# Substitutions in a minibinder against a bacterial NUDIX hydrolase

The target was a bacterial NUDIX hydrolase.

Target sequence: MKHCPQCGTGVENKIPSGDTLHRAVCPACQTIHYENPKIVAGCIPEWENKILLCRRAIEPRLGLWTIPAGFMELGESTEEAAVRETLEEANADVRIHTLFGLFSLPHVSQVYVVYRAHLLNLNYKPGPESLEVQLVSLTDIPWAQLAFPVIHESLSRYVQDVQTARSNTHSAVVPPQKHRSSPSSS

Starting binder sequence: SFWDALREFFRDFPGTEAAFQIYRRFKRVLREARERGIESPEELDRFLDEEMGDELERKAEEAREERQ

Predicted starting complex, target first:
Amino acid sequence: MKHCPQCGTGVENKIPSGDTLHRAVCPACQTIHYENPKIVAGCIPEWENKILLCRRAIEPRLGLWTIPAGFMELGESTEEAAVRETLEEANADVRIHTLFGLFSLPHVSQVYVVYRAHLLNLNYKPGPESLEVQLVSLTDIPWAQLAFPVIHESLSRYVQDVQTARSNTHSAVVPPQKHRSSPSSS
Amino acid sequence: SFWDALREFFRDFPGTEAAFQIYRRFKRVLREARERGIESPEELDRFLDEEMGDELERKAEEAREERQ
């Protein structure tokens, strides 16, 4: 935040009296402007033994794969956000089944809420944000081409749950992607 | 095209508040386009440019100035 939304004055980044964190403070009206983490909601759409994935059409991670997911809007529930984002990114009709997981990403001030969902039909096609939408078997998940660590973490746990016939609700902190050596064939 | 400008903006300014604001506007304009039945890629590109092209350009200038 660079300017006070109430009066337009440039804000100062300082620790207000009685606080422990830096806030954007308007020097003209003395309003303190708090910022909160963003909620990302999405789902793993299931059809028989396959899941629906989207290939990104925009940066960051253009051309890499993800589950349908996006920022929750004011006035909707996390389930509504997951359904809406699935429709927008993949033109896919889903019914939410169960909460799959909640993943905290403090390094980017985000929380992911991920559902398992039933894909209701096969009429999906890329929305404007997707280059491709594909129903894949679990053995065909493109692990090396997943867009974000939280997607990799979600799908790893999902595959384990399916393989062990468990219906866990997952909770984890997902750290930033560290630089890693590419897995080599050697 | 608007799509090229948008991709360039997100490539140049990842993780910024400006990128978040542009992304949120972009999503709202896409919803409006869907409601209006705008489906062709060319018509959609024009609609996006009309609705948010000036904002994208302004945010890009502001973001460059912040980088020095």

Nothing here was measured at the bench; every structure and every effect on binding is a computed prediction.

## Helix 1 and the charged face of helix 2

We begin with variant F10Q, which gave a predicted gain in affinity. The binder's Phe10 had rested against the target's Glu59. Glutamine only grazed that residue, but the binder's Arg11 now packed there, while its Tyr23 lost a hydrogen bond to the target's Glu129. Polar neighbors may suit an acidic loop better than an aromatic ring does. This became the parent sequence, the one to build on.

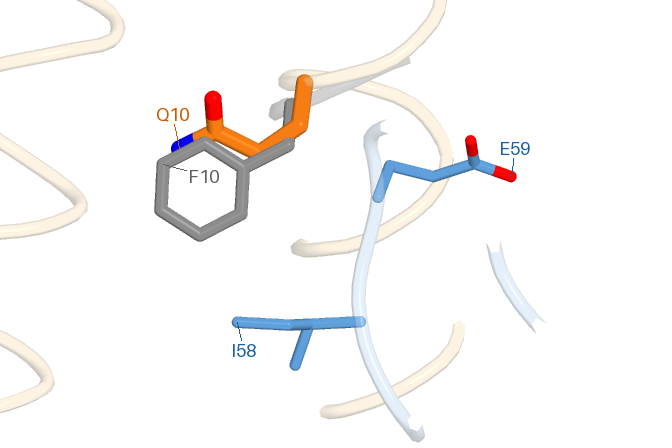
F10Q beside the target's Ile58 and Glu59, with the old side chain in gray, the new one in orange and target residues in blue. Only one of the repeated predictions is pictured each time, with dashes for its possible hydrogen bonds; some don't hold up in repeat predictions, and the text doesn't count them.

The variant with L30I and R31A was predicted to associate far less readily than the parent sequence. The binder's Leu30 had lain against the target's Pro128 and Glu129, and Arg31 had formed salt bridges to the target's Glu73 and Glu88. Alanine cannot replace those bridges, but with two substitutions and no reliable docking, the blame could not be divided.

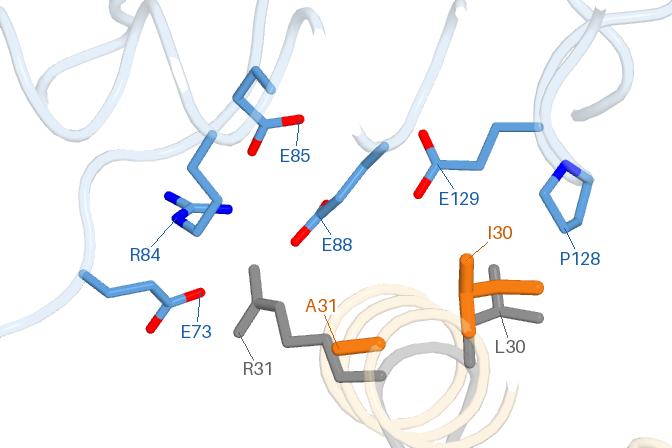
L30I and R31A near the target's Glu73, Glu88, Pro128 and Glu129.

What R34T did to predicted binding was reduce it. The binder's Arg34 had hydrogen bonded to the target's Asn91 and Leu87 backbone. Threonine, probably too short to reach, held no lasting contact, and the binder's Leu30 also came off the target's Glu129.

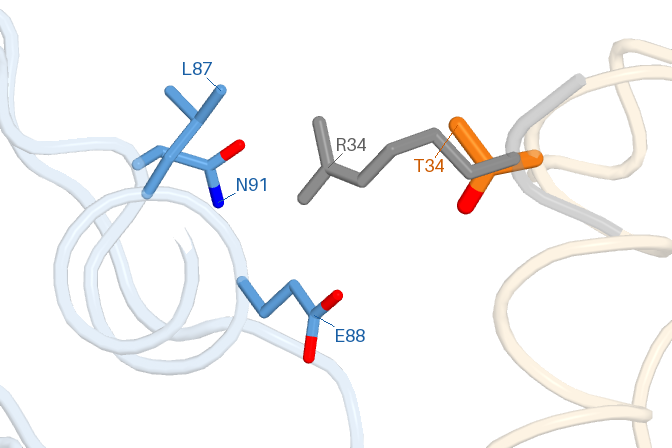
R34T with the target's Leu87, Glu88 and Asn91.

Next came R7P with Y23F, modelled as binding much more weakly, with no dependable placement. The binder's Arg7 had hydrogen bonded to the target's Ala57 backbone and leaned on Glu59 and Leu62, while Tyr23 had contacted the target's Ile58 and Phe71. Proline tends to disrupt helices and phenylalanine lacks tyrosine's hydroxyl, so either could have mattered.

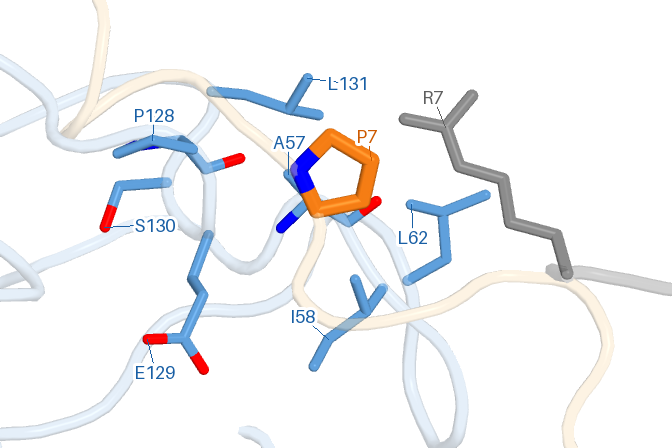
R7P overlaid on the earlier pose, near the target's Ala57, Ile58 and Leu62.

With R31K in place, the binder fell far behind the parent sequence in predicted affinity. Notice that the charge was unchanged, yet lysine kept none of arginine's contacts with the target's Glu73 and Glu88. The site seemed to need arginine's reach and its broad guanidinium group, which can engage several carboxylates.

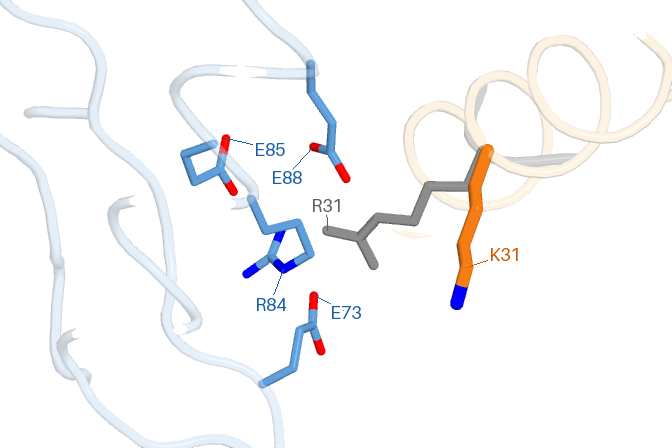
R31K among the target's Glu73, Arg84, Glu85 and Glu88.

Q10L and K27Q together shifted computed binding sharply downward, leaving the docking uncertain. The binder's Gln10 had only brushed the target's Glu59, whereas Lys27 had bridged the target's Glu85, Glu88 and Glu129, despite the like charge of Arg84 nearby. Neutralizing that lysine was the likelier cause, though it was not tested alone.

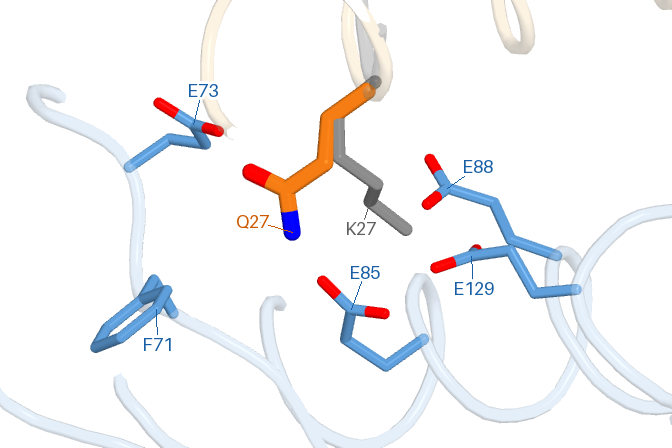
K27Q overlaid on the earlier pose, facing the target's Glu85, Glu88 and Glu129.

## Around the target's Ala57 loop

Variant R7D brought a large predicted loss in affinity, and no trustworthy complex emerged. A long, positive side chain that had reached the target's Ala57 and Leu62 became a short, negative one, plausibly unwelcome beside the target's Glu59.

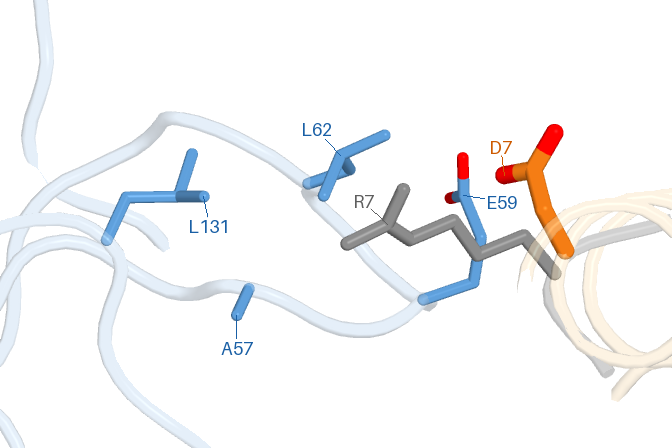
R7D overlaid on the earlier pose, with the target's Ala57, Glu59 and Leu62.

The variant with W3M and P14E was predicted to associate more readily than the parent sequence. In helix 1, Trp3 had packed against the target's Pro128; methionine just skimmed it, along with Ala57 and Ile58. In the following loop, Pro14 had met the target's Ser182, whereas glutamate lightly touched Pro60.

Meanwhile, the binder's Gln10 gained a hydrogen bond to the target's Glu59 backbone, and Tyr23 recovered its bond to the target's Glu129. Perhaps the helices seated better, though neither substitution could be credited separately. Both were carried into the new parent sequence.

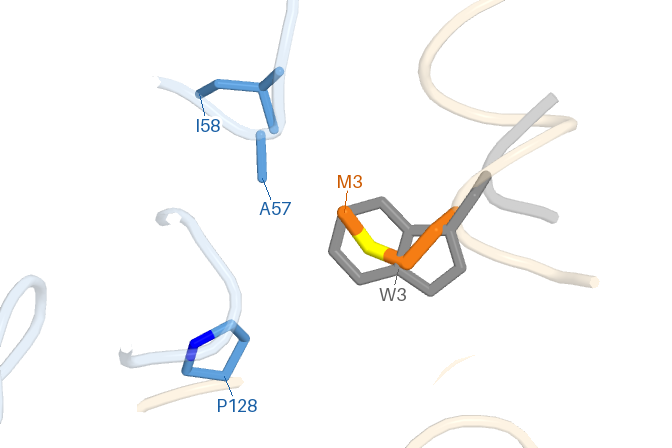
W3M beside the target's Ala57, Ile58 and Pro128.

## Contacts across the three helices

What R7Y, K27V and E66S did to modelled binding was cut it severely. They removed the binder's arginine at the target's Ala57 backbone, its lysine among three target glutamates, and its helix 3 salt bridge to the target's Lys2. The complex could not be placed reliably, and the three effects could not be separated.

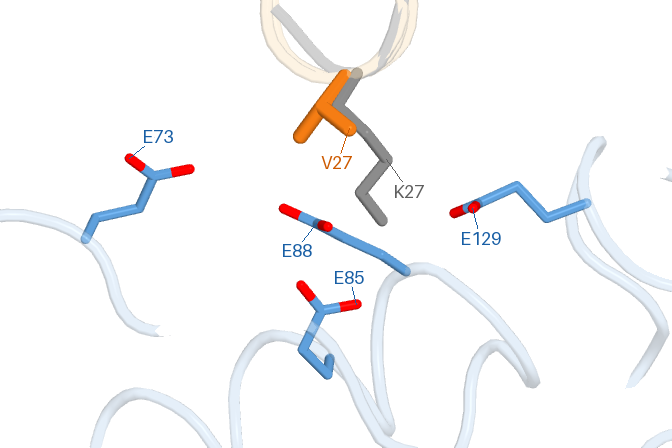
K27V overlaid on the earlier pose, near the target's Glu85, Glu88 and Glu129.

The combination of R7Q, R34Q and E66N was also computed to bind far more weakly. The binder's Gln7 hydrogen bonded to the target's Ala57 and Glu59 backbones, and its Glu17 gained a salt bridge to the target's Lys38. But Gln34 lost arginine's bonds to the target's Leu87 and Asn91, and Asn66 offered the target's Lys2 a hydrogen bond in place of a salt bridge. The binder's Gln10 lost its backbone bond too. The new contacts evidently did not compensate.

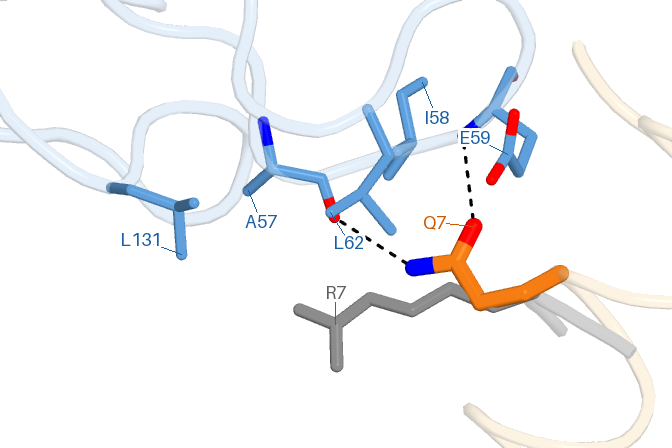
R7Q with the target's Ala57, Ile58, Glu59 and Leu62.

With R7L and R31S in place, the binder was predicted to underperform the parent sequence badly, and found no convincing pose. Leucine's side chain could not donate Arg7's hydrogen bond to the target's Ala57. Serine could not reproduce Arg31's salt bridges, which in this parent reached the target's Glu73, Glu85 and Glu88.

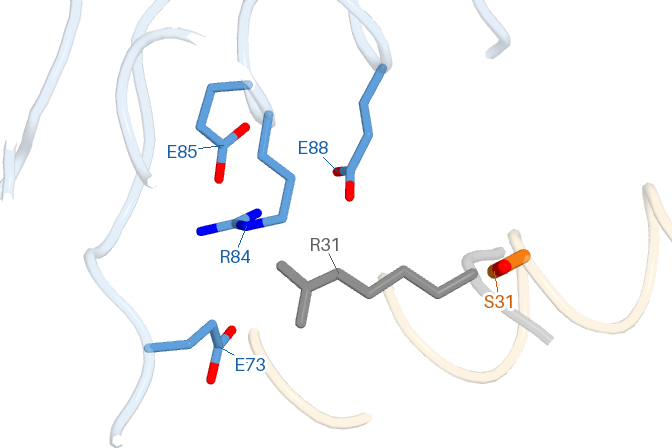
R31S opposite the target's Glu73, Arg84, Glu85 and Glu88.

F20N, L30R and R67I moved expected binding strongly in the unfavorable direction, again without a credible docking. The binder's Phe20 had packed on the target's Lys38 and Phe71, and Leu30 on the target's Pro128 and Glu129; Arg67 had no regular partner. Making two nonpolar contact residues polar may have been the cost.

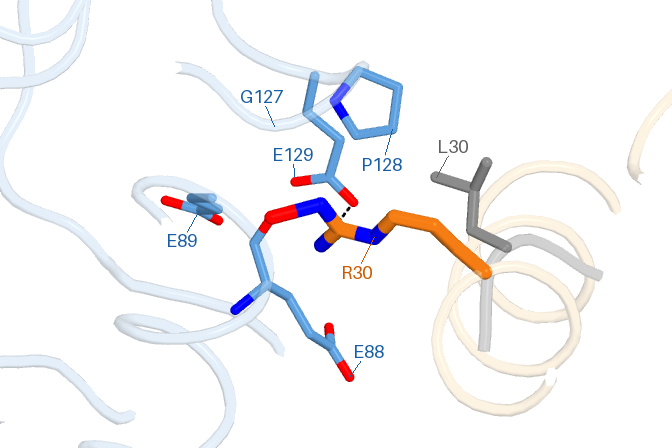
L30R near the target's Glu88, Pro128 and Glu129.

R7D, now in the parent sequence carrying Met3 and Glu14, gave a large predicted drop in affinity. This time there was a pose to inspect. Aspartate contacted the target's Glu59 and hydrogen bonded to its backbone, but arginine's contacts with the target's Ala57 and Leu62 were gone, as was the backbone bond from the binder's Gln10. Both length and charge probably mattered.

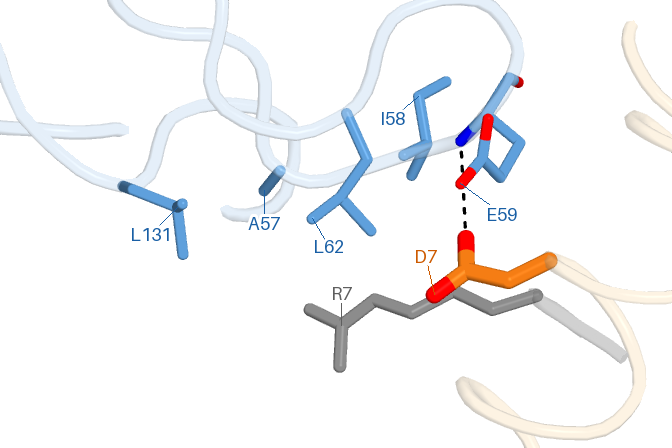
R7D beside the target's Ala57, Ile58, Glu59 and Leu62.

The variant with F20I, L30F and R31K was modelled as associating far less readily. The binder shifted on the target: Ile20 and Lys31 had no stable partners, and Phe30 lay against the target's Ala57 and Leu131 instead of Pro128 and Glu129. The binder's Gln10 and Arg11 also let go of the target's Glu59. R31K had been costly alone, so the other two could not be judged.

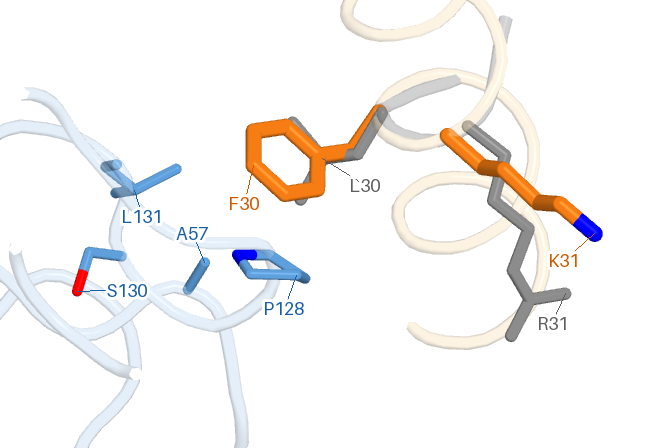
L30F and R31K, with the old binder overlaid on the new pose, and the target's Ala57, Pro128 and Leu131.

## The periphery and the edges of helix 2

What E65R did to predicted binding was essentially nothing. Neither side chain at this helix 3 position engaged the target consistently, which may explain why a charge reversal was tolerated. The binder's Phe26 came away from the target's Glu129 without evident cost, and the parent sequence stayed unchanged.

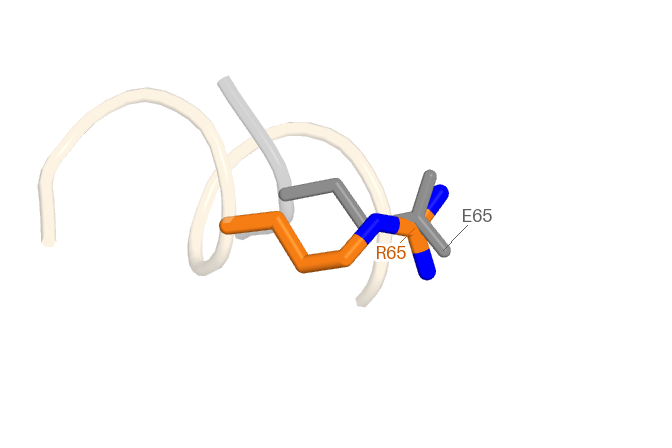
E65R, with no target residue close enough to show.

The combination of D12E, S40D and D49E was computed to bind more strongly. These positions, in helix 1, a loop and helix 3, had no persistent target contact before or after, and the binder's Phe26 again left the target's Glu129. The contacts did not explain the gain. All three substitutions joined the parent sequence.

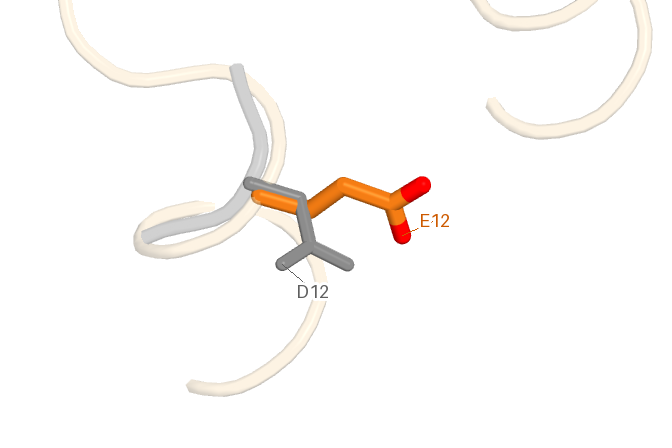
D12E, with no target residue near enough to be drawn.

With F20L, R34N and E39M in place, the binder trailed the parent sequence by a wide predicted margin. Leu20 preserved the packing on the target's Lys38 and Phe71, and Met39, like the glutamate before it, only grazed the target's Lys125. Asn34, however, lost both hydrogen bonds to the target's Leu87 and Asn91. That echoed R34T and made it the leading suspect, although it was not isolated here.

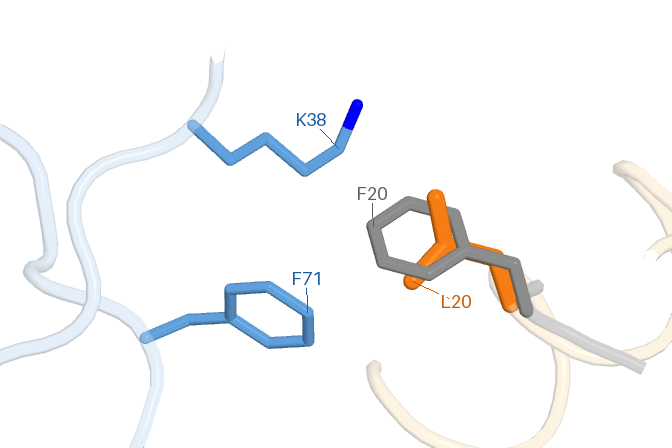
F20L against the target's Lys38 and Phe71.

## The interface as a whole

The best design carried W3M, F10Q, D12E, P14E, S40D and D49E. It had a confidently modelled interface and was predicted to bind far better than the starting binder.

Final sequence: SFMDALREFQREFEGTEAAFQIYRRFKRVLREARERGIEDPEELDRFLEEEMGDELERKAEEAREERQ

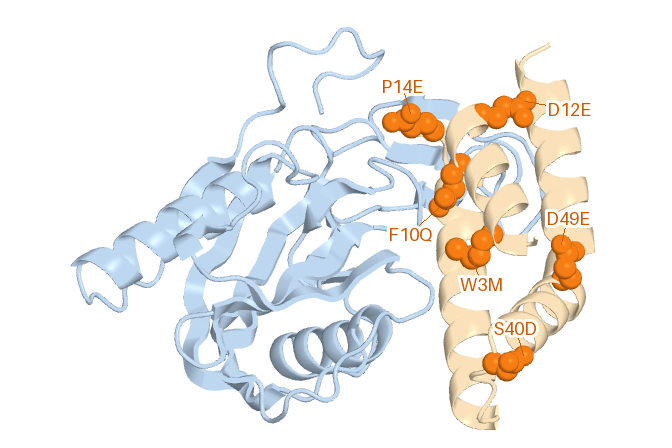
The final complex, with the target in pale blue, the binder in pale orange and side chains that differ from the start as orange spheres.

So what did this target want? The predictions favored positive side chains on helix 2, facing the target's Glu73, Glu85, Glu88 and Glu129: the binder's Arg24, Lys27 and especially Arg31, where even lysine fell short. They also favored long hydrogen bond donors, with the binder's Arg34 reaching the target's Leu87 and Asn91, and its Arg7 reaching the target's Ala57 backbone. Beside the target's Glu59, they preferred glutamine to phenylalanine at binder position 10, with Arg11 adding a salt bridge.

The favored design also kept the binder's Phe20 and Tyr23 on the target's Phe71, its Leu30 and Leu44 on the target's Pro128, and its Glu66 paired with the target's Lys2, though none of these was varied alone. Above all, the predictions argued against an acidic residue at binder position 7, against shortening the arginines at 31 and 34, and against assuming that the same charge means the same contact.